The target, a periplasmic protein or possibly one domain of it: MQILFPNESPEYSGRELTLAFPALVDGQRVECMITAEALEDHFGAASPRLEDVVGAFHTHRERIEAATRRLLSETSAQCVMLRSGYVRFYEANWRA

The starting design, a 90-residue minibinder: MSKKEKVKMFENLMKEYMGPYLSPEQIDRLVKVVERVIEAESEEEKERIIEEVKAELETLRDTLLRHGWSKREVDEGFELIIAMTRSLAQ

Structure prediction before any mutation:
């Protein structure tokens, strides 16, 4: 399974409180999302406001993509959502 | 990927991601019940054994809380492990 992350600007949904970004899984475009809560809990977003969550995403994009890569690799891949507990799971060694 | 390879993959994932928190014995018990899901022949049997996976995961809750996981993070971590199990059992 080959996973690439295009360097495209994320799209925020204030209704869903999610930030969406693309991945290519074996050449197929897959929508990935991260919750505002995960961005607050693990990536320094001060609030769920657009500027805070987008800022946190840009600052920590590599970490977010690494966790998302693991999620895509280990679950079915049409659409994935990275939640706070998933970040905690995948970053266990980084917190140590 | 064979069923044996799927079980080994799950075991390796648990050792990598949960090893800082869980004992080898805790991981082994979880791997054994997940193995039963992977080996099950019908969707009905898989869903029945997944309830046992959930019960086994609940035995790990206090360990994770003591290591600083929030209640929500534990719930979501269990959700992820169940999703991995379903994906491997496909």
């Amino acid at each position: 399974m080959q996973i690439l992350f295009p360097n495209e600007s994320p799209e925020y949904s204030g209704r869903e409180l999610t930030l969406a970004f693309p991945a290519l899984v074996d050449g197929q475009r897959v929508e990935c999302m991260i919750t505002a809560e995960a961005l607050e809990d693990h990536f320094g977003a001060a609030s769920p406001r657009l500027e805070d969550v987008v800022g946190a995403f840009h600052t920590h994009r590599e970490r977010i993509e690494a966790a998302t890569r693991r999620l895509l690799s280990e679950t079915s891949a049409q659409c994935v959502m990275l939640r706070s507990g998933y970040v905690r799971f995948y970053e266990a060694n980084w917190r140590a | 990927m064979s069923k044996k390879e799927k079980v080994k993959m799950f075991e390796n994932l648990m050792k990598e991601y949960m090893g800082p928190y869980l004992s080898p014995e805790q991981i082994d018990r979880l791997v054994k019940v997940v193995e039963r899901v992977i080996e099950a022949e019908s969707e009905e049997e898989k869903e029945r054994i997944i309830e046992e996976v959930k019960a086994e995961l609940e035995t790990l809750r206090d360990t994770l809380l003591r290591h600083g996981w929030s209640k929500r993070e534990v719930d979501e971590g269990f959700e992820l492990i169940i999703a991995m199990t379903r994906s491997l059992a496909q």

The site is mostly helical. The target presents aromatic Y86, F89 and Y90 alongside charged E37, D41, R70, E74, R83 and R88, and the binder meets them mainly with helices 1 and 4 and nearby loops. All structures and binding effects described here are computed, not measured. Each round makes one swap in the binder's parent sequence, the best design so far.

Is a colleague right to expect Y17N to bind more poorly than the parent sequence? No, it is predicted to bind more strongly, and the swap is kept. In helix 1, Y17 hydrogen-bonds to target R70 and lies against R70, F89 and Y90. Asparagine gives up some packing but retains the R70 bond and F89 contact, and adds a hydrogen bond to the F89 backbone. That pairing of bonds probably helps, though binder E73 also picks up target S84.

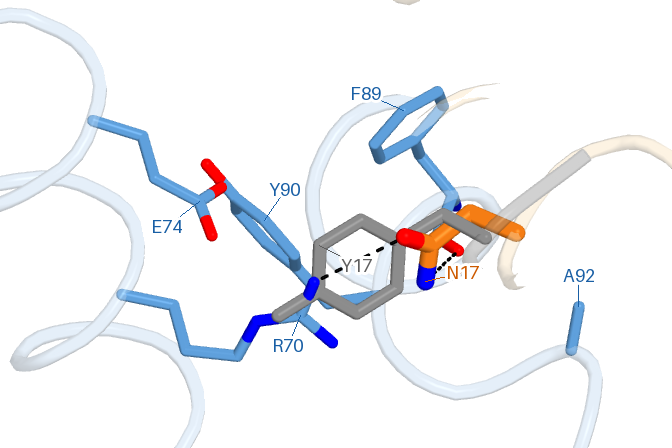
Y17N, with the old side chain gray, the new one orange, and target residues including R70, F89 and Y90 blue. These views use one predicted model apiece and draw its polar contacts as dashes; the text counts only contacts that most of the models share.

Would L80K strengthen the binder's modelled grip? No, it greatly weakens it. L80, in helix 4, nestles against target Y86, F89 and Y90, whereas the lysine variant has no reliably placed complex. Burying a charge among aromatic rings is the likely cost.

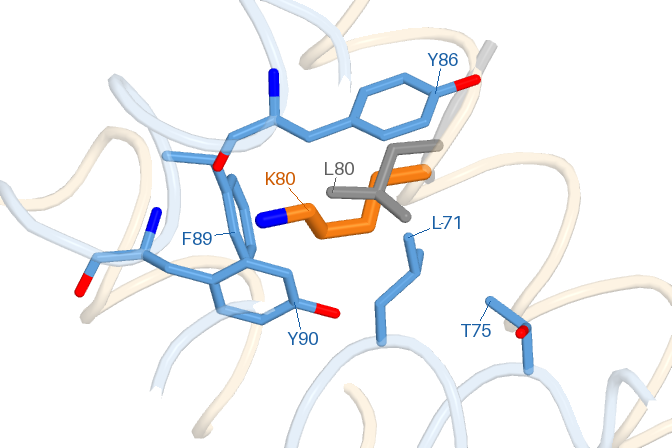
L80K overlaid on the parent pose, near target Y86, F89 and Y90.

Is predicted binding impaired by E73F? Yes, severely. From helix 4, E73 forms a salt bridge with target R88 and hydrogen bonds with H42 and S84. Phenylalanine can supply neither kind of interaction, which may explain why the variant's docking becomes uncertain.

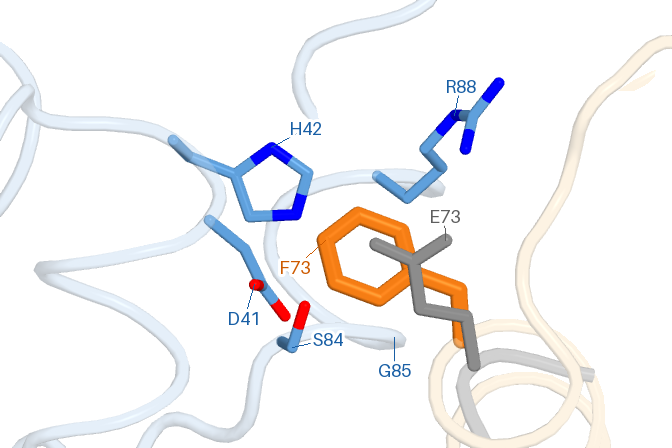
E73F overlaid on the parent pose, near target H42, S84 and R88.

If P20I were the only difference, would computed binding remain the same? No, it would fall sharply. P20 sits in a loop and only grazes target A92 and N93, so its contacts do not explain the loss of a dependable pose. Proline's rigidity may hold the loop in shape.

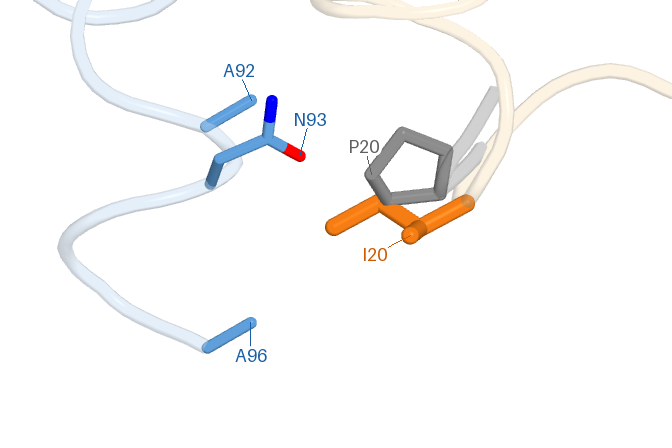
P20I overlaid on the parent pose, near target A92 and N93.

Is it true that N17S binds more poorly in the model? Yes, it does. Serine preserves the hydrogen bond to the target's F89 backbone but loses the one to R70, presumably because it is too short. Binder H67 also loses its bond to target R88, and binder W69 its packing with F89.

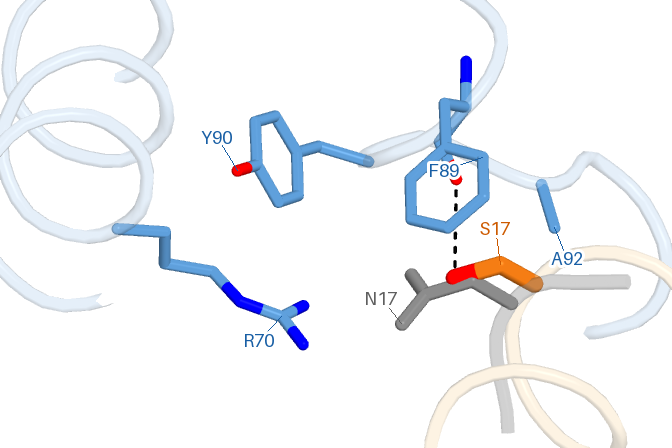
N17S beside target R70 and F89.

Would N17D tighten the predicted grip? No, it loosens it. Aspartate makes a salt bridge with target R70 but, lacking asparagine's amide donor, drops the bond to the F89 backbone. Of the residues tried here, only asparagine bonds to both partners, which plausibly explains its lead.

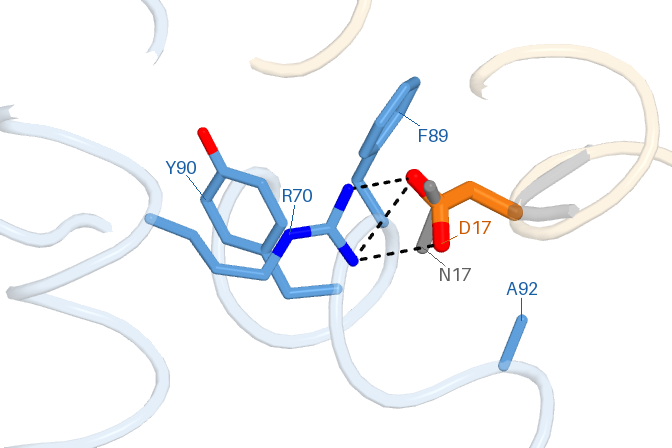
N17D beside target R70 and F89.

Does L13N impair modelled binding? No, it is roughly preserved, though the parent sequence stays unchanged. In helix 1, leucine's packing against target E74 gives way to hydrogen bonds with R70 and E74. Together with shifts elsewhere, including a salt bridge from binder R72 to target D41, these seem to offset the lost packing.

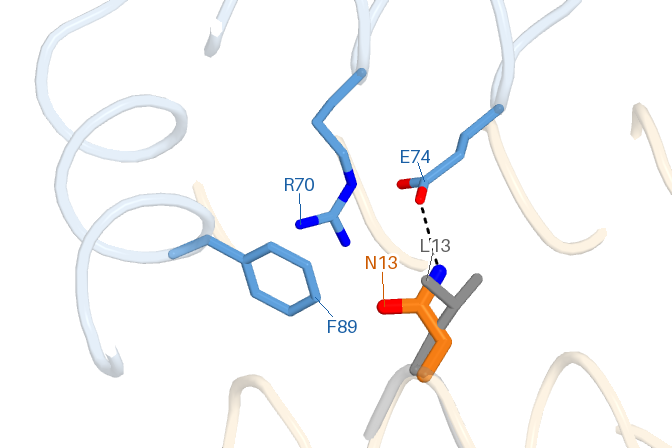
L13N beside target R70, E74 and F89.

With E76N as the only change, would predicted binding hold steady? No, it would drop steeply, leaving no trustworthy pose. E76, in helix 4, rests against target R83 and Y86 and hydrogen-bonds to the backbone of S84 and G85. Although asparagine removes a like charge near target E37, it is probably too short, and too weak an acceptor, to replace those bonds.

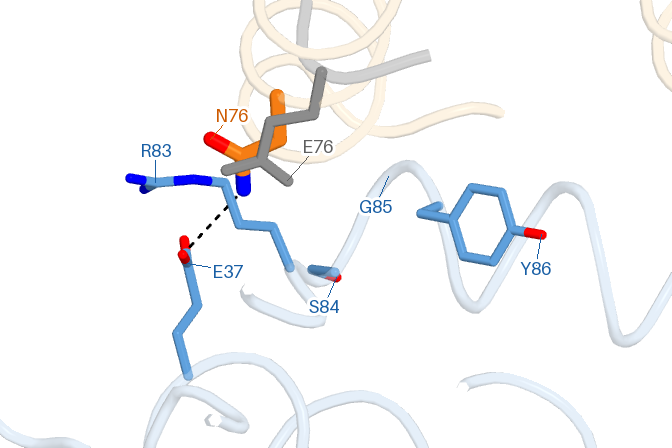
E76N beside target E37, S84 and G85.

Is my colleague right that H67L should bind less well? Yes, the prediction is far worse, with no settled binding position. H67, in helix 3, hydrogen-bonds to target R88 through its own backbone. Leucine has the same backbone atoms, so this contact alone cannot explain the result; the local conformation may change.

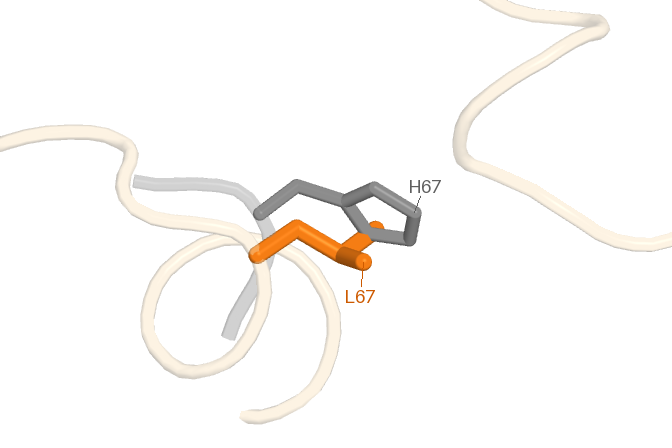
H67L overlaid on the parent pose, with no target residue close enough to draw.

Would E76I give a firmer computed grip? No, a much weaker one. Isoleucine's side chain cannot accept hydrogen bonds from the target backbone at S84 and G85, and the complex is no longer placed with confidence. Nonpolar packing appears to be no substitute for glutamate's bonds.

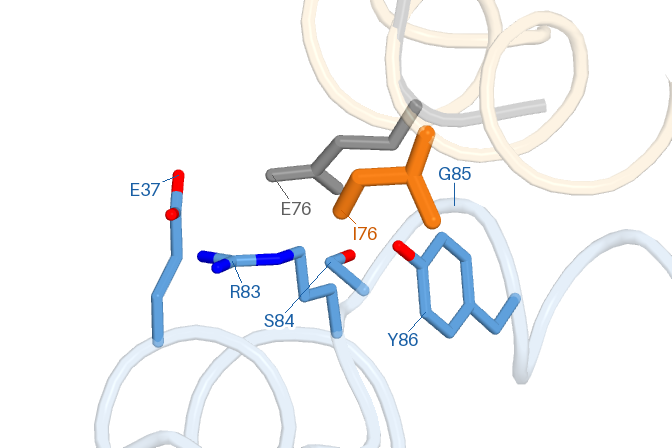
E76I overlaid on the parent pose, near target S84, G85 and Y86.

Is predicted binding impaired by L13I? Not at all; it is greatly enhanced, and I13 joins the parent sequence. Isoleucine keeps leucine's contact with target E74 and also reaches F89, while binder E76 regains packing against target G85. The isomers differ only in branching, so a better fit against the F89 ring is the likely reason.

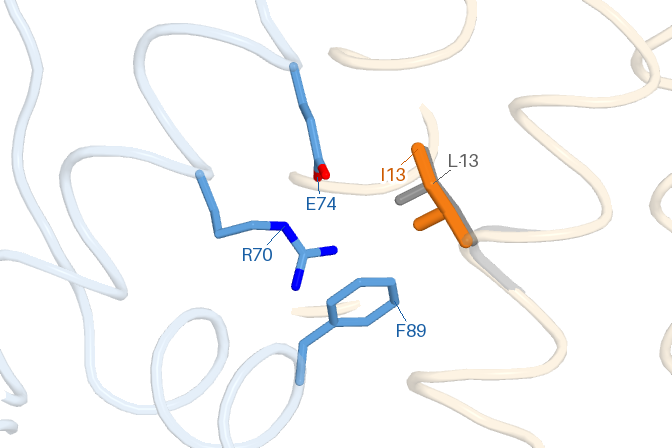
L13I beside target E74 and F89.

If A83N were the sole difference, would modelled binding stay the same? No, it would decrease greatly. A83, in helix 4, only brushes target T75, and asparagine merely skims T75 and Y86, while binder M84 loses its packing with target E74. These contacts explain little, but a polar amide without a bonding partner may be costly here.

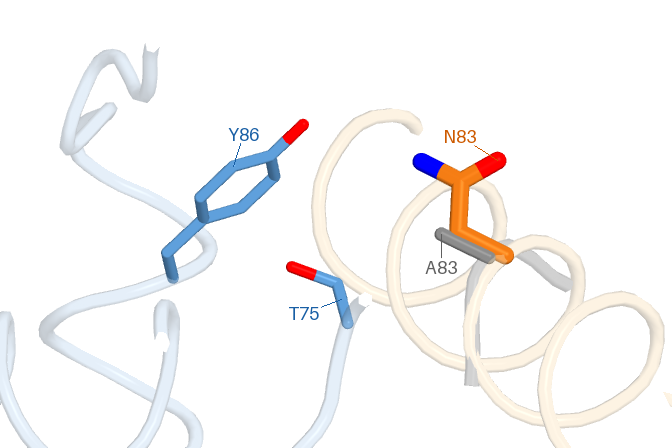
A83N beside target T75 and Y86.

Does E79M bind more poorly, as a colleague suspects? No, predicted binding is comparable, and E79 stays. This helix 4 position trades a hydrogen bond to target Y86 for packing against target R83, apparently an even exchange.

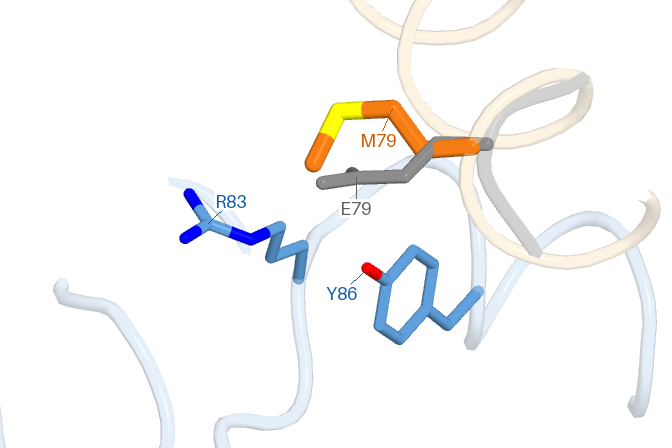
E79M beside target R83 and Y86.

Would W69F strengthen the expected grip? No, it stays roughly where it was, and W69 is retained. The loop tryptophan touches target R88 and F89, whereas phenylalanine reaches only R88. The backbone bonds from binder H67 and G68 to R88 also disappear, suggesting that they are dispensable in this setting.

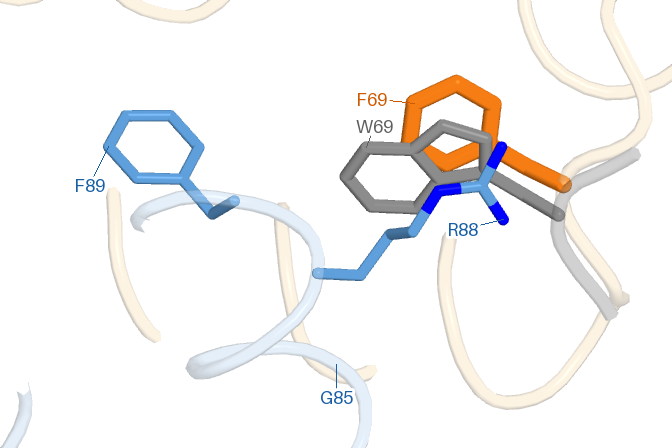
W69F beside target R88 and F89.

Does I81F impair computed binding? Yes, badly. I81, in helix 4, leans on target F89, but phenylalanine makes no lasting contact with the target. The larger ring probably cannot fit the space that isoleucine fills.

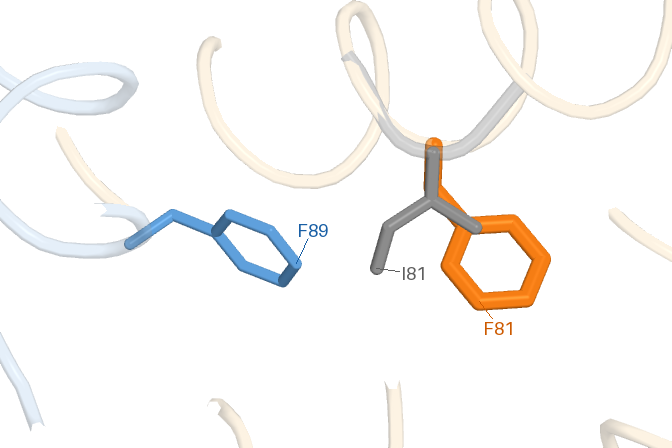
I81F beside target F89.

Would predicted binding be unchanged by M84A alone? No, it would be far weaker. M84 extends from helix 4 to target E74, F89 and Y90. Alanine likely leaves a gap over that surface, and the variant has no convincing docked arrangement.

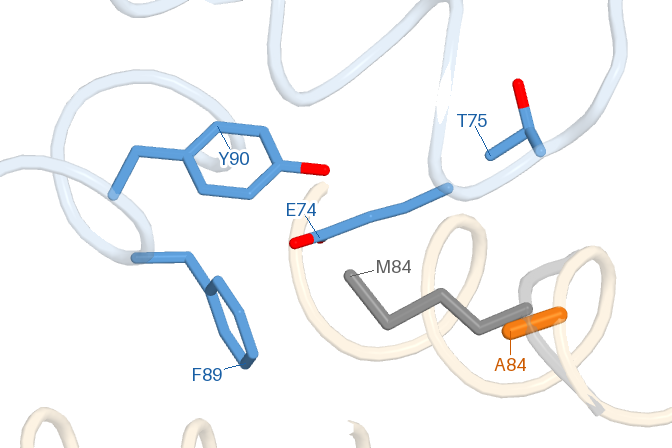
M84A overlaid on the parent pose, near target E74, F89 and Y90.

Is it true that M18R is modelled to bind more poorly than the parent sequence? Yes, much more poorly, and its placement is uncertain. M18, in helix 1, contributes to the nonpolar cover over target F89. Arginine presumably brings a charge where water has little access.

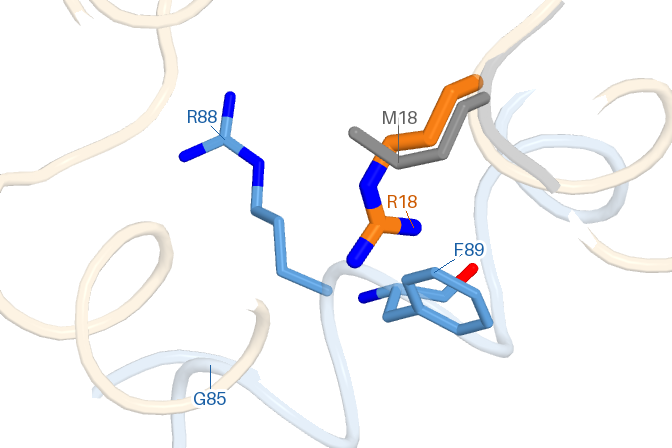
M18R overlaid on the parent pose, near target R88 and F89.

Would E76W improve the predicted grip? No, it weakens it greatly and yields no reliable pose. Tryptophan is bulky and cannot reproduce glutamate's bonds to the target backbone at S84 and G85. Taken with the asparagine and isoleucine results, this suggests a need for a carboxylate with glutamate's reach.

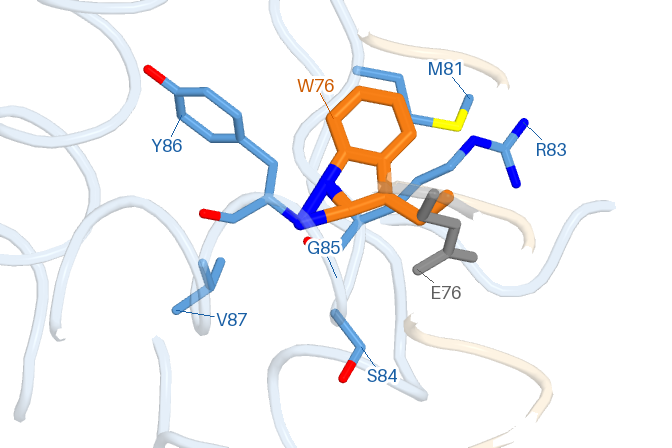
E76W beside target R83, S84, G85 and Y86.

Is modelled binding impaired by A83L? No, it is enhanced, and the swap is kept. Leucine packs against target T75, which alanine hardly reaches, although binder M84 loses contact with target Y90. Since similarly sized asparagine fares far worse, the benefit probably comes from nonpolar bulk.

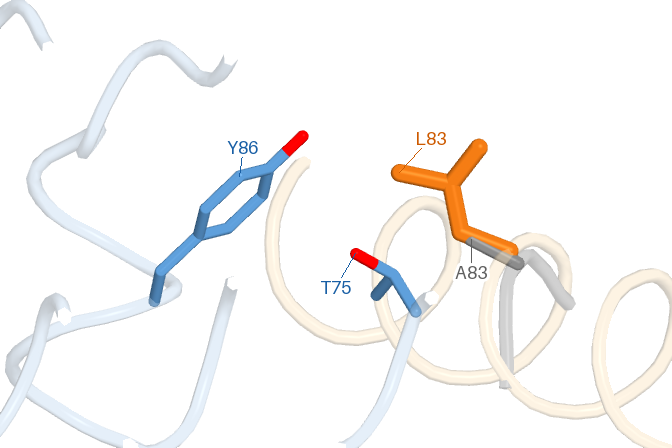
A83L beside target T75 and Y86.

The best design overall carries L13I/Y17N/A83L and is predicted to bind far better than the start: MSKKEKVKMFENIMKENMGPYLSPEQIDRLVKVVERVIEAESEEEKERIIEEVKAELETLRDTLLRHGWSKREVDEGFELIILMTRSLAQ

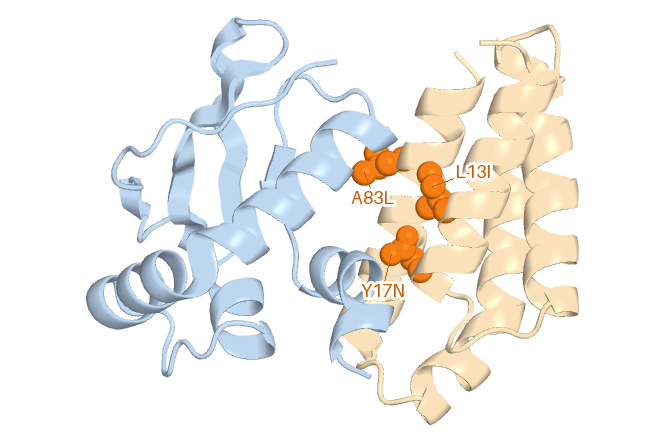
The final complex, with the target pale blue, the binder pale orange, and the side chains changed by L13I/Y17N/A83L as orange spheres.

The predictions favor a binder that surrounds target F89 with well-fitted nonpolar side chains, here I13, M14, M18, L80, I81 and M84, and extends that packing to target T75 with L83. Around this core they favor specific polar partners. Binder N17 links target R70 to the F89 backbone, binder E73 engages target H42, S84 and R88, and binder E76 holds the target backbone at S84 and G85.

On the binder, the predictions argue against positive charge at 18 or 80, a bulky ring at 81, alanine at 84, asparagine at 83, and giving up the glutamate at 73 or 76. They also favor keeping P20 and H67, for reasons the contacts leave open. Positions 69 and 79 look more forgiving, accepting phenylalanine and methionine respectively with little predicted change.